# Fitting an antibody to a DUF2188 domain

A tryptophan, with its broad indole ring, sits in a loop beside an acid-rich helical surface of a DUF2188 domain-containing protein from Nitrobacteraceae. This site was the target for an antibody Fv.

Target sequence: MSDRPTWYVSYESNGEPKFDGDDGKFARATRTFIDESEAKRFAREIVDKGWSASAGTLNPHTPKRVIAGAKIPEWLDGPS

Starting design: VH: QVQLTESGPGLVAPSQSLSITCTVSGFSLTSYAVHWVRQPPGKGLEWLVVIYVNGSSEYNSALKSRLSISKDNSKSQVFLKMNSLQTDDTAMYYCARSNSMDYWGQGTTLTVSS VL: DIELTQSPATLSVTPGDSVSLSCRASQSVSTFLHWYQQKSHESPRLLIKYADLLESGIPSRFSGSGSGTDFTLSINSVETEDFGMYFCQQSYSTPFTFGGGTKLEIK

Co-folded model of the target and the binder:
């Protein structure tokens, strides 16, 4: 059992409806990573493409981290 | 395979409008933002505007009153309009992909002259 | 607007020299700083993205460093194909401004 948190990156996808009948809603997608550095690598790629993103941790045995979209640049600079 | 190609009118009289098109291939406008950047002859680069994946846009505030950007995802085209042209709008106009601008078109020249 | 100041304006070198080009931002741009090469009559070409990430297909003699306000593009052992203009750009805050450029020319 690893005590490292699982990281996620949540991002706004291309605006396609998720289901029949969804009008104009933007879909959000989430991808998980085994460590923070991989999450940062993905988040940098997504932001570079011109998507919005947020990130955080899923491990309940460590302090929860939530990085809102406005804090993503600062998070990408920080130590992993 | 990733390619961007600008097309525009070449020569325009002062006070008229510029309409130029960026046609892309090798990627989808639903996956990548596109920027417009211009370069006056012998001068540096000036960022104009971006259209993001979701269709929202941000403009250079100095030019915002004269600029309009739109896109047609199904045609793989991005459209730039600039109103009230003056001679100092003479430049090469480029479109580029992503915020790091990893691919650029060859550019299209606009000359504003009587 | 965030101003990017590049120095020197012109850098005259002999092939084989190693050089450093400076880009300074008027306020922090974090690591959202990119470097481009532009040769005569060509479009800009991305060299380094996000301060220090070498773009695929760019020779390893190019490297970038810096964060915040002070950034450096380094070319280890300049080759004849490296002569031309070099621009930095920030993508931290709109407008996504460019620096004024550094011309790298043969001595």

Structures and outcomes were computed, not measured, so every verdict on binding is a prediction from a modeled interface. Numbering runs sequentially along each chain.

The tryptophan is the target's W51. At the start, the heavy chain met it and the preceding stretch, V47 to G50, with CDR-H3 gathered around target D48. The light chain reached target R44, D48, P73 and D77. In each round, a script mutated the best design so far.

## Round 1

Heavy-chain N54S and S98P, with light-chain S30A, were expected to hurt binding badly. The variant could not be placed reliably on the target. Heavy-chain S98 had rested against target D48, and proline may have distorted CDR-H3 there. Alanine also removed the hydroxyl that light-chain S30 offered target D77.

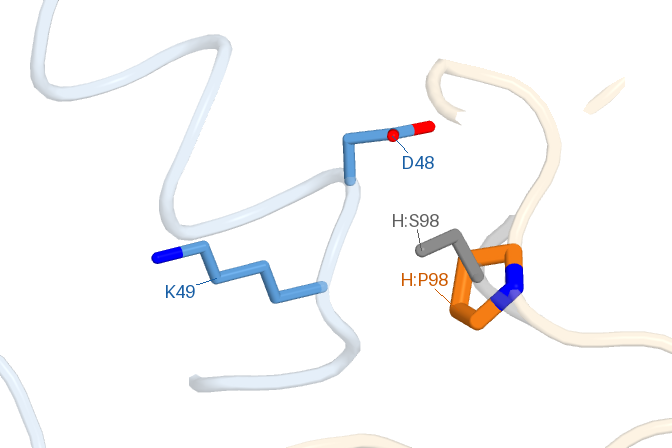
Heavy-chain S98P, laid onto the earlier pose near target D48 and K49, with the old side chain gray, the new one orange and target residues blue. Dashes in these pictures mark polar contacts in a single prediction; the description keeps to bonds found in a majority of the models.

## Round 2

Heavy-chain A33L, E58N and S98A, plus light-chain F32Y, were predicted to bind worse. Heavy-chain A33 had shared a backbone hydrogen bond with target K49, and light-chain F32 had lain against target P73. Tyrosine may have brought an unwelcome hydroxyl to that nonpolar patch, but the new pose was too uncertain to tell.

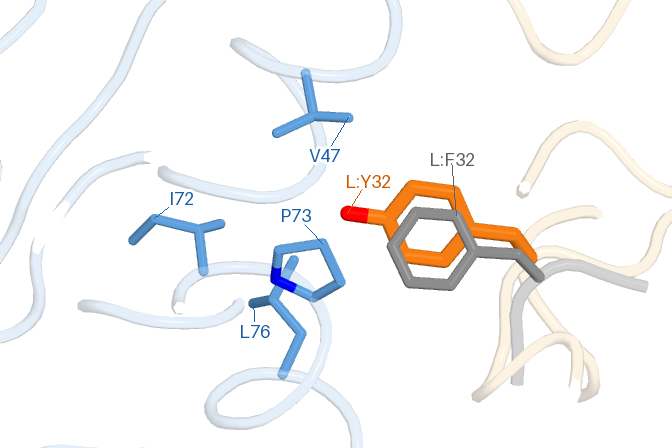
Light-chain F32Y beside target V47, I72, P73 and L76.

## Round 3

Heavy-chain V53A, on its own, was expected to enhance affinity greatly. Valine had pressed against target W51, whereas alanine only grazed W51 and S13. Neighboring heavy-chain N54 now hydrogen-bonded to the target's N14 backbone and touched G15. Light-chain F32 gained target V47, although light-chain S30 lost its bond to target D77.

Removing the branched side chain probably let CDR-H2 settle closer to the target's loop. This became the best design so far.

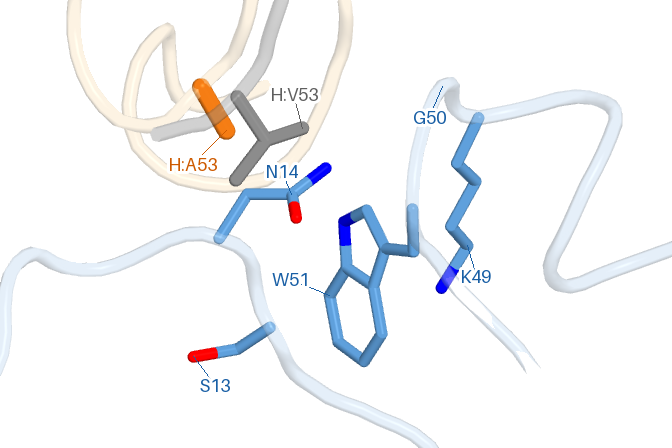
Heavy-chain V53A among target S13, N14, G50 and W51.

## Round 4

Combining heavy-chain S31G and S98R with light-chain S30G and Y92P was expected to reduce affinity sharply. No dependable pose emerged. Arginine might seem a natural partner for target D48, but it may have been too long for the space serine occupied. Both replaced light-chain residues had also touched target P73.

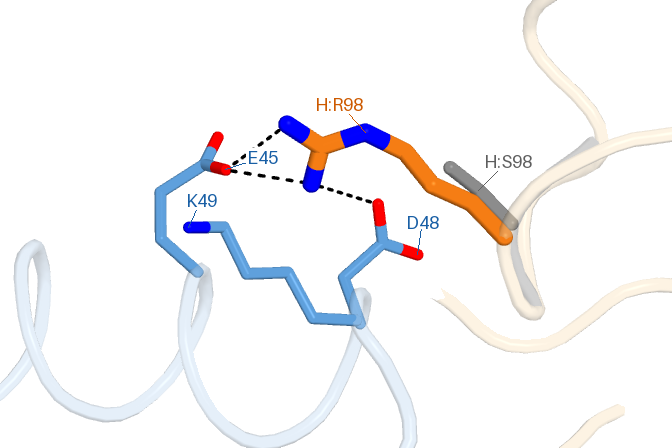
Heavy-chain S98R near target E45, D48 and K49.

## Round 5

With heavy-chain Y52I and A53R and light-chain Y92M, the design was predicted to bind much worse. The lost tyrosines had covered target G50 and P73, respectively. Arginine put bulk back beside target W51, where trimming had been favorable, so crowding is a plausible cause, though the placement was uncertain.

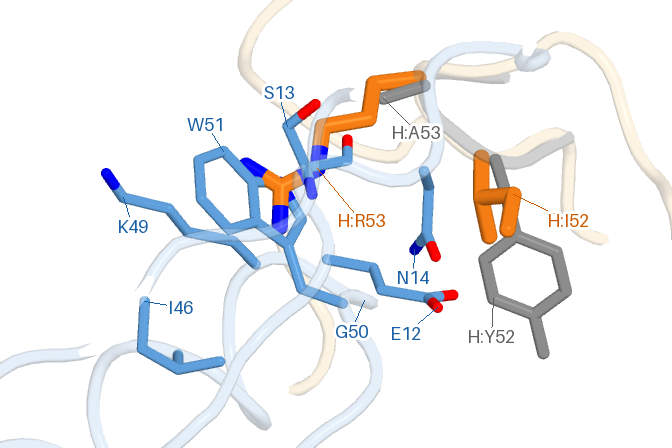
Heavy-chain A53R and Y52I, laid onto the earlier pose near target S13, N14, G50 and W51.

## Round 6

Heavy-chain A53P, N99P and S100A were expected to hurt severely. Heavy-chain N99 had hydrogen-bonded to the backbones of target V47 and D48, while heavy-chain S100 held D48 through further hydrogen bonds. Proline has no backbone NH and alanine no hydroxyl, so this network probably came apart. The model found no convincing arrangement.

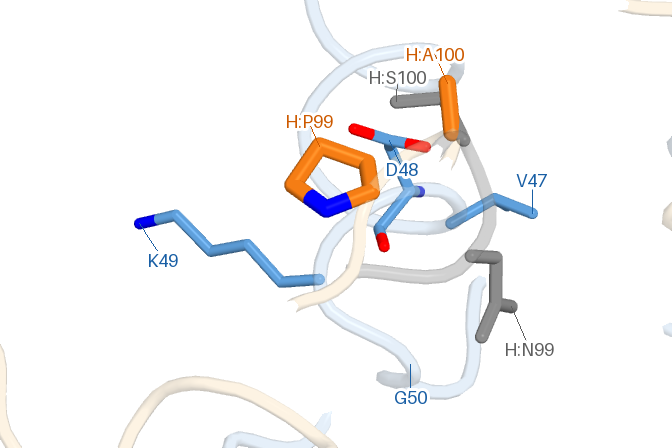
Heavy-chain N99P and S100A, laid onto the earlier pose along target V47 to G50.

## Round 7

A large drop in affinity was expected from heavy-chain Y32I, N54V and S100E. The original residues had contacted target K49, N14 and D48, respectively, and the variant's pose was unresolved. Glutamate would replace a hydrogen-bond donor with a negative charge beside D48, which suggests repulsion.

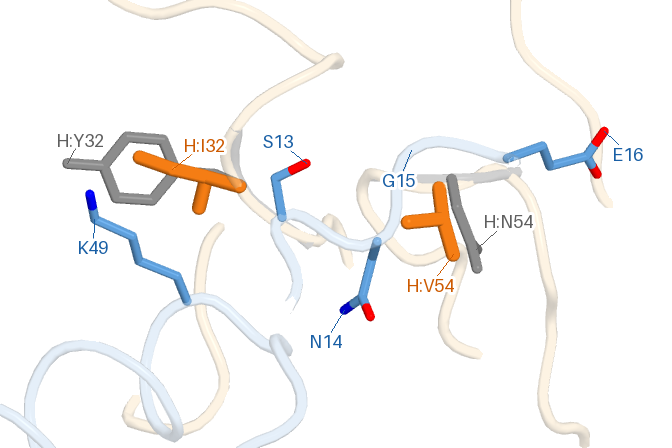
Heavy-chain N54V and Y32I, laid onto the earlier pose near target N14, G15 and K49.

## Round 8

Heavy-chain S31T and S98H, together with light-chain S30L, gave a variant predicted to bind far worse. The serines had met target W51, D48 and the P73 backbone, respectively. Histidine may have crowded D48, but without a trustworthy pose the three effects could not be separated.

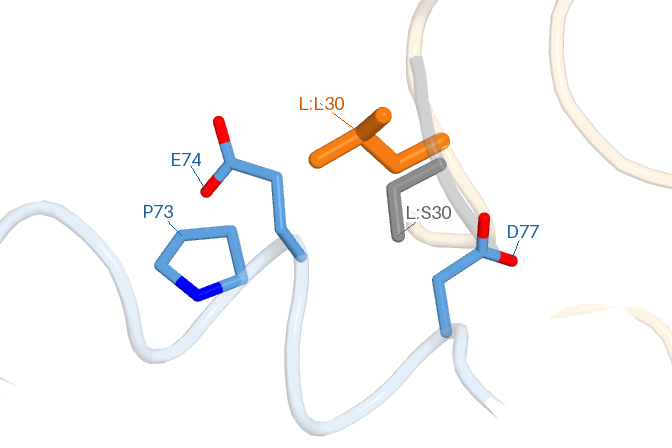
Light-chain S30L beside target P73, E74 and D77.

## Round 9

Heavy-chain Y32Q, A53Q and S98H were expected to reduce affinity substantially. Heavy-chain H98 hydrogen-bonded to target D48, and heavy-chain Q53 leaned on target W51. However, heavy-chain Q32 only brushed target K49, where tyrosine had lain firmly, and heavy-chain N54 lost its hold on target N14 and G15.

A larger residue at heavy-chain 53 again coincided with CDR-H2 missing that loop. The added hydrogen bond evidently did not compensate.

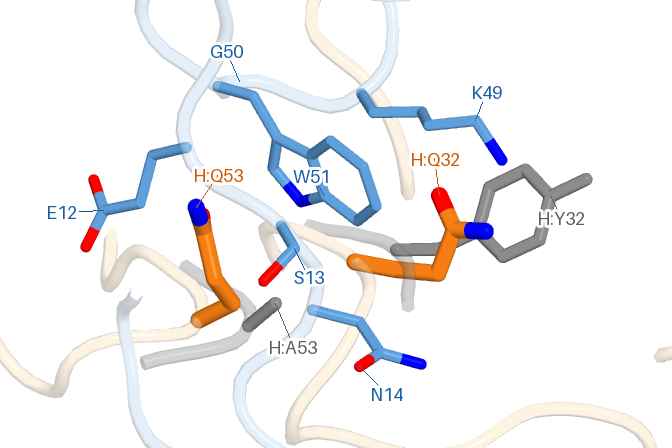
Heavy-chain A53Q and Y32Q near target N14, K49 and W51.

## Round 10

Heavy-chain S98T with light-chain S30L and T31D was expected to leave affinity about the same. Threonine kept the contact with target D48, and leucine spread across target P73, E74 and D77. The new aspartate formed a salt bridge with target R44 but also sat close to the negative D77.

Heavy-chain N54 lost its bond to target N14, and light-chain F32 lost target L76. Gains and losses apparently canceled, and the mutations were not kept.

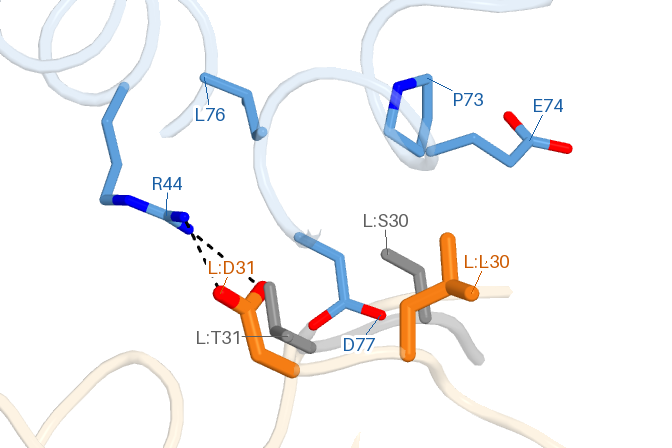
Light-chain S30L and T31D among target R44, P73, E74 and D77.

## Round 11

Heavy-chain S31K plus light-chain L53I and Y92F was expected to hurt considerably. The original residues had made a backbone hydrogen bond to target W51, a slight contact with target R44 and a firmer one with target P73. No reliable pose remained, and these contacts do not explain so large a loss.

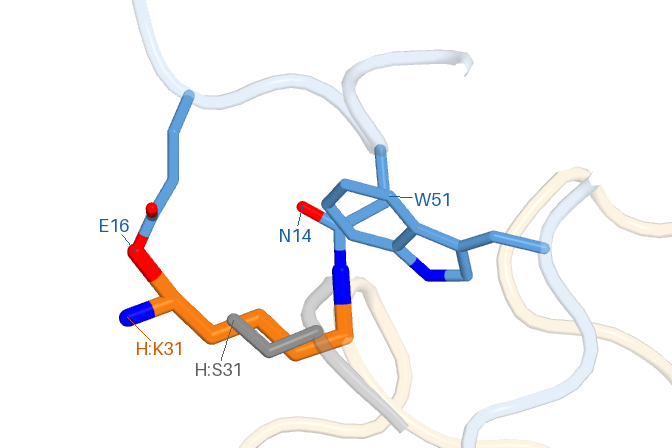
Heavy-chain S31K near target N14, E16 and W51.

## Round 12

The single mutation heavy-chain A33L was predicted to make the design bind worse. Leucine lay against target K49, but alanine's backbone hydrogen bond to that residue disappeared. Heavy-chain Y52 left target G50, heavy-chain N54 lost its bond to target N14, and light-chain F32 left target L76. In these surroundings, the extra bulk seems to have nudged the antibody out of position.

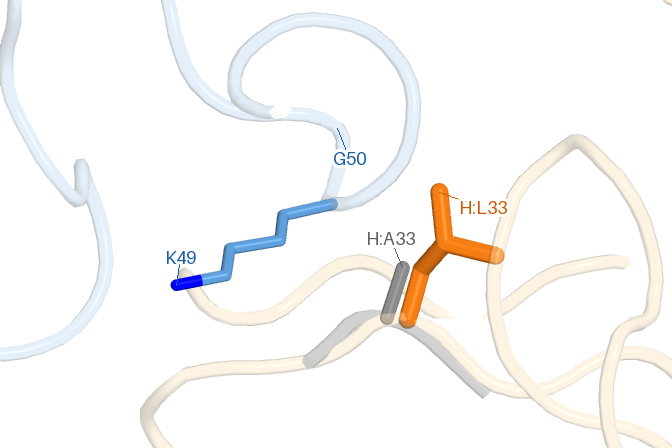
Heavy-chain A33L beside target K49 and G50.

## Round 13

Heavy-chain A33E, Y52R and N54I were expected to reduce affinity steeply, and the complex could not be modeled with confidence. Glutamate could in principle pair with target K49, though acidic D48 lies next door. The set also removed the ring over target G50 and the amide bonded to target N14.

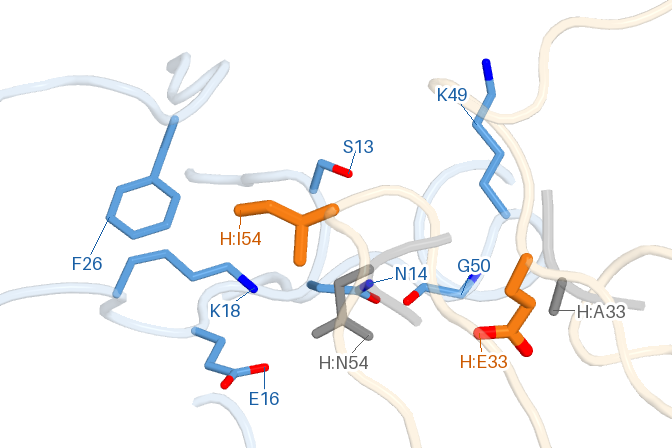
Heavy-chain N54I and A33E near target N14, E16, K49 and G50.

## Round 14

Much worse binding was predicted for heavy-chain Y32E, N54T and S98Y. The pose was again uncertain. One aromatic ring was taken from target K49, another was added where a small serine had met target D48, and a branched residue now faced target N14. Any of these could have spoiled the fit.

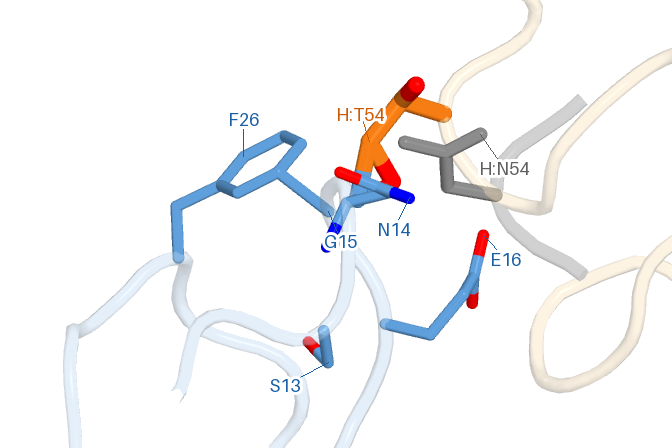
Heavy-chain N54T near target S13, N14, G15 and E16.

## Round 15

Heavy-chain S31D and A33L, with light-chain S30Y, were expected to help. Aspartate preserved the backbone hydrogen bond to target W51, and leucine again traded a backbone bond for side-chain contact with target K49. Tyrosine covered target P73, E74 and D77, where serine had held only P73.

Because A33L alone had been unfavorable, one or both of its companions presumably offset it or changed its fit. All three were carried forward.

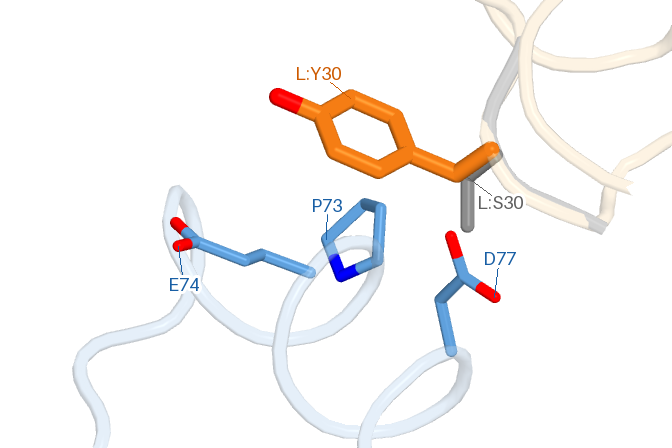
Light-chain S30Y against target P73, E74 and D77.

## Round 16

Heavy-chain N54G and S98A, joined by light-chain Y92L and T94L, were predicted to bind better. Glycine only skimmed target N14, which asparagine had rested against. Alanine kept the contact with target D48, light-chain L92 kept target P73, and light-chain L94 made no lasting contact.

Meanwhile, heavy-chain L33 recovered the backbone hydrogen bond to target K49. Smaller neighbors may have given leucine room, though no mutation was isolated. This became the best design so far.

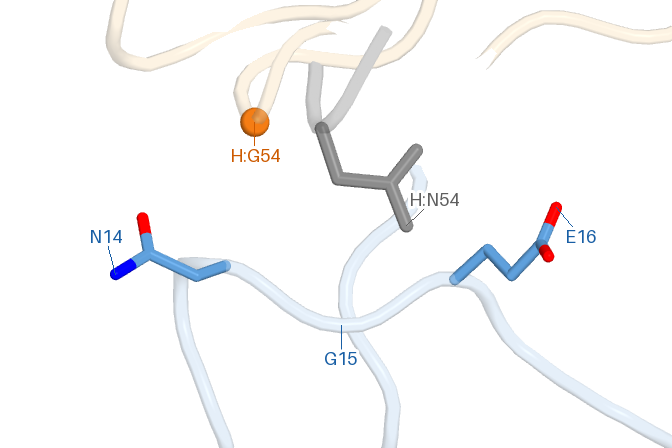
Heavy-chain N54G beside target N14, G15 and E16.

## Round 17

Heavy-chain L33Y and N99D, plus light-chain L92D, were expected to hurt greatly. No credible pose was found. Tyrosine may have overfilled the space at target K49 and G50. The aspartates placed negative charge by target D48 and by P73, whose neighbors are acidic, and heavy-chain 99 lost its side-chain hydrogen-bond donor.

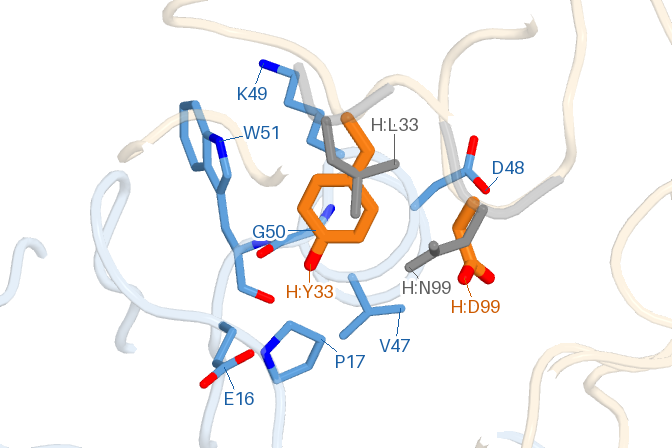
Heavy-chain L33Y and N99D, laid onto the earlier pose along target V47 to W51.

## Round 18

Heavy-chain S56N with light-chain Y50K and L92M was expected to reduce affinity markedly. Heavy-chain S56 had only grazed target E16, and light-chain L92 had touched target P73. Light-chain Y50 had spanned target R44 and D48 and hydrogen-bonded to D48. Lysine would lose that ring and might repel R44, although the uncertain pose left the cause open.

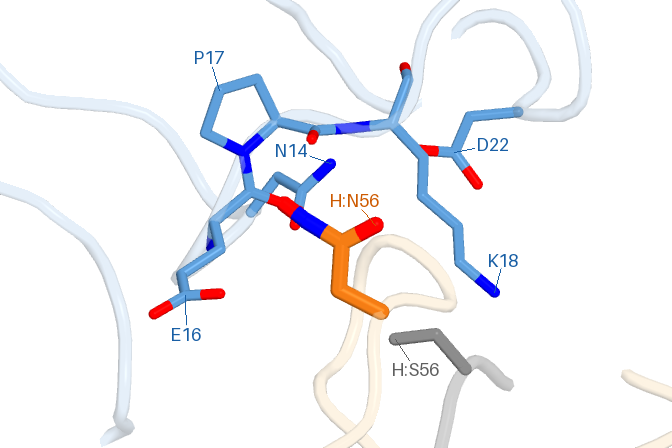
Heavy-chain S56N near target N14, E16 and K18.

## The resulting design

The best design overall came from round 16 and was predicted to bind far better than the start, with a confidently modeled interface. It carried heavy-chain S31D, A33L, V53A, N54G and S98A, and light-chain S30Y, Y92L and T94L.

Final design: VH: QVQLTESGPGLVAPSQSLSITCTVSGFSLTDYLVHWVRQPPGKGLEWLVVIYAGGSSEYNSALKSRLSISKDNSKSQVFLKMNSLQTDDTAMYYCARANSMDYWGQGTTLTVSS VL: DIELTQSPATLSVTPGDSVSLSCRASQSVYTFLHWYQQKSHESPRLLIKYADLLESGIPSRFSGSGSGTDFTLSINSVETEDFGMYFCQQSLSLPFTFGGGTKLEIK

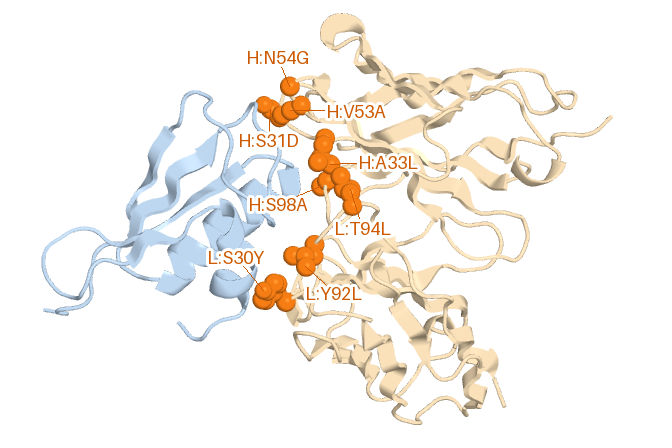
The final complex, with the target pale blue, the binder pale orange and side chains that differ from the start as orange spheres.

## What this target wants

At target V47 and D48, the predictions favor neutral hydrogen-bonding partners: heavy-chain N99 and S100, and light-chain Y50, whose ring also covers target R44. Heavy-chain 98 appears to need a small residue such as alanine, serine or threonine.

Along target K49 to W51, they favor backbone hydrogen bonds from heavy-chain 31 and 33, with tyrosines at heavy-chain 32 and 52. Alanine at heavy-chain 53 is the best-supported choice, since it gave a large predicted gain alone. Leucine at heavy-chain 33 was favored only alongside other mutations.

Around target P73, they favor aromatic or nonpolar cover from light-chain Y30, F32 and L92, with light-chain T31 and S67 meeting target D77.

The predictions argue against bulk at heavy-chain 53 or 98, proline in the contacting loops, added acids beside target D48, and loss of the tyrosines at target R44, K49 and G50. These warnings rest mostly on combined mutations, so each is an inference.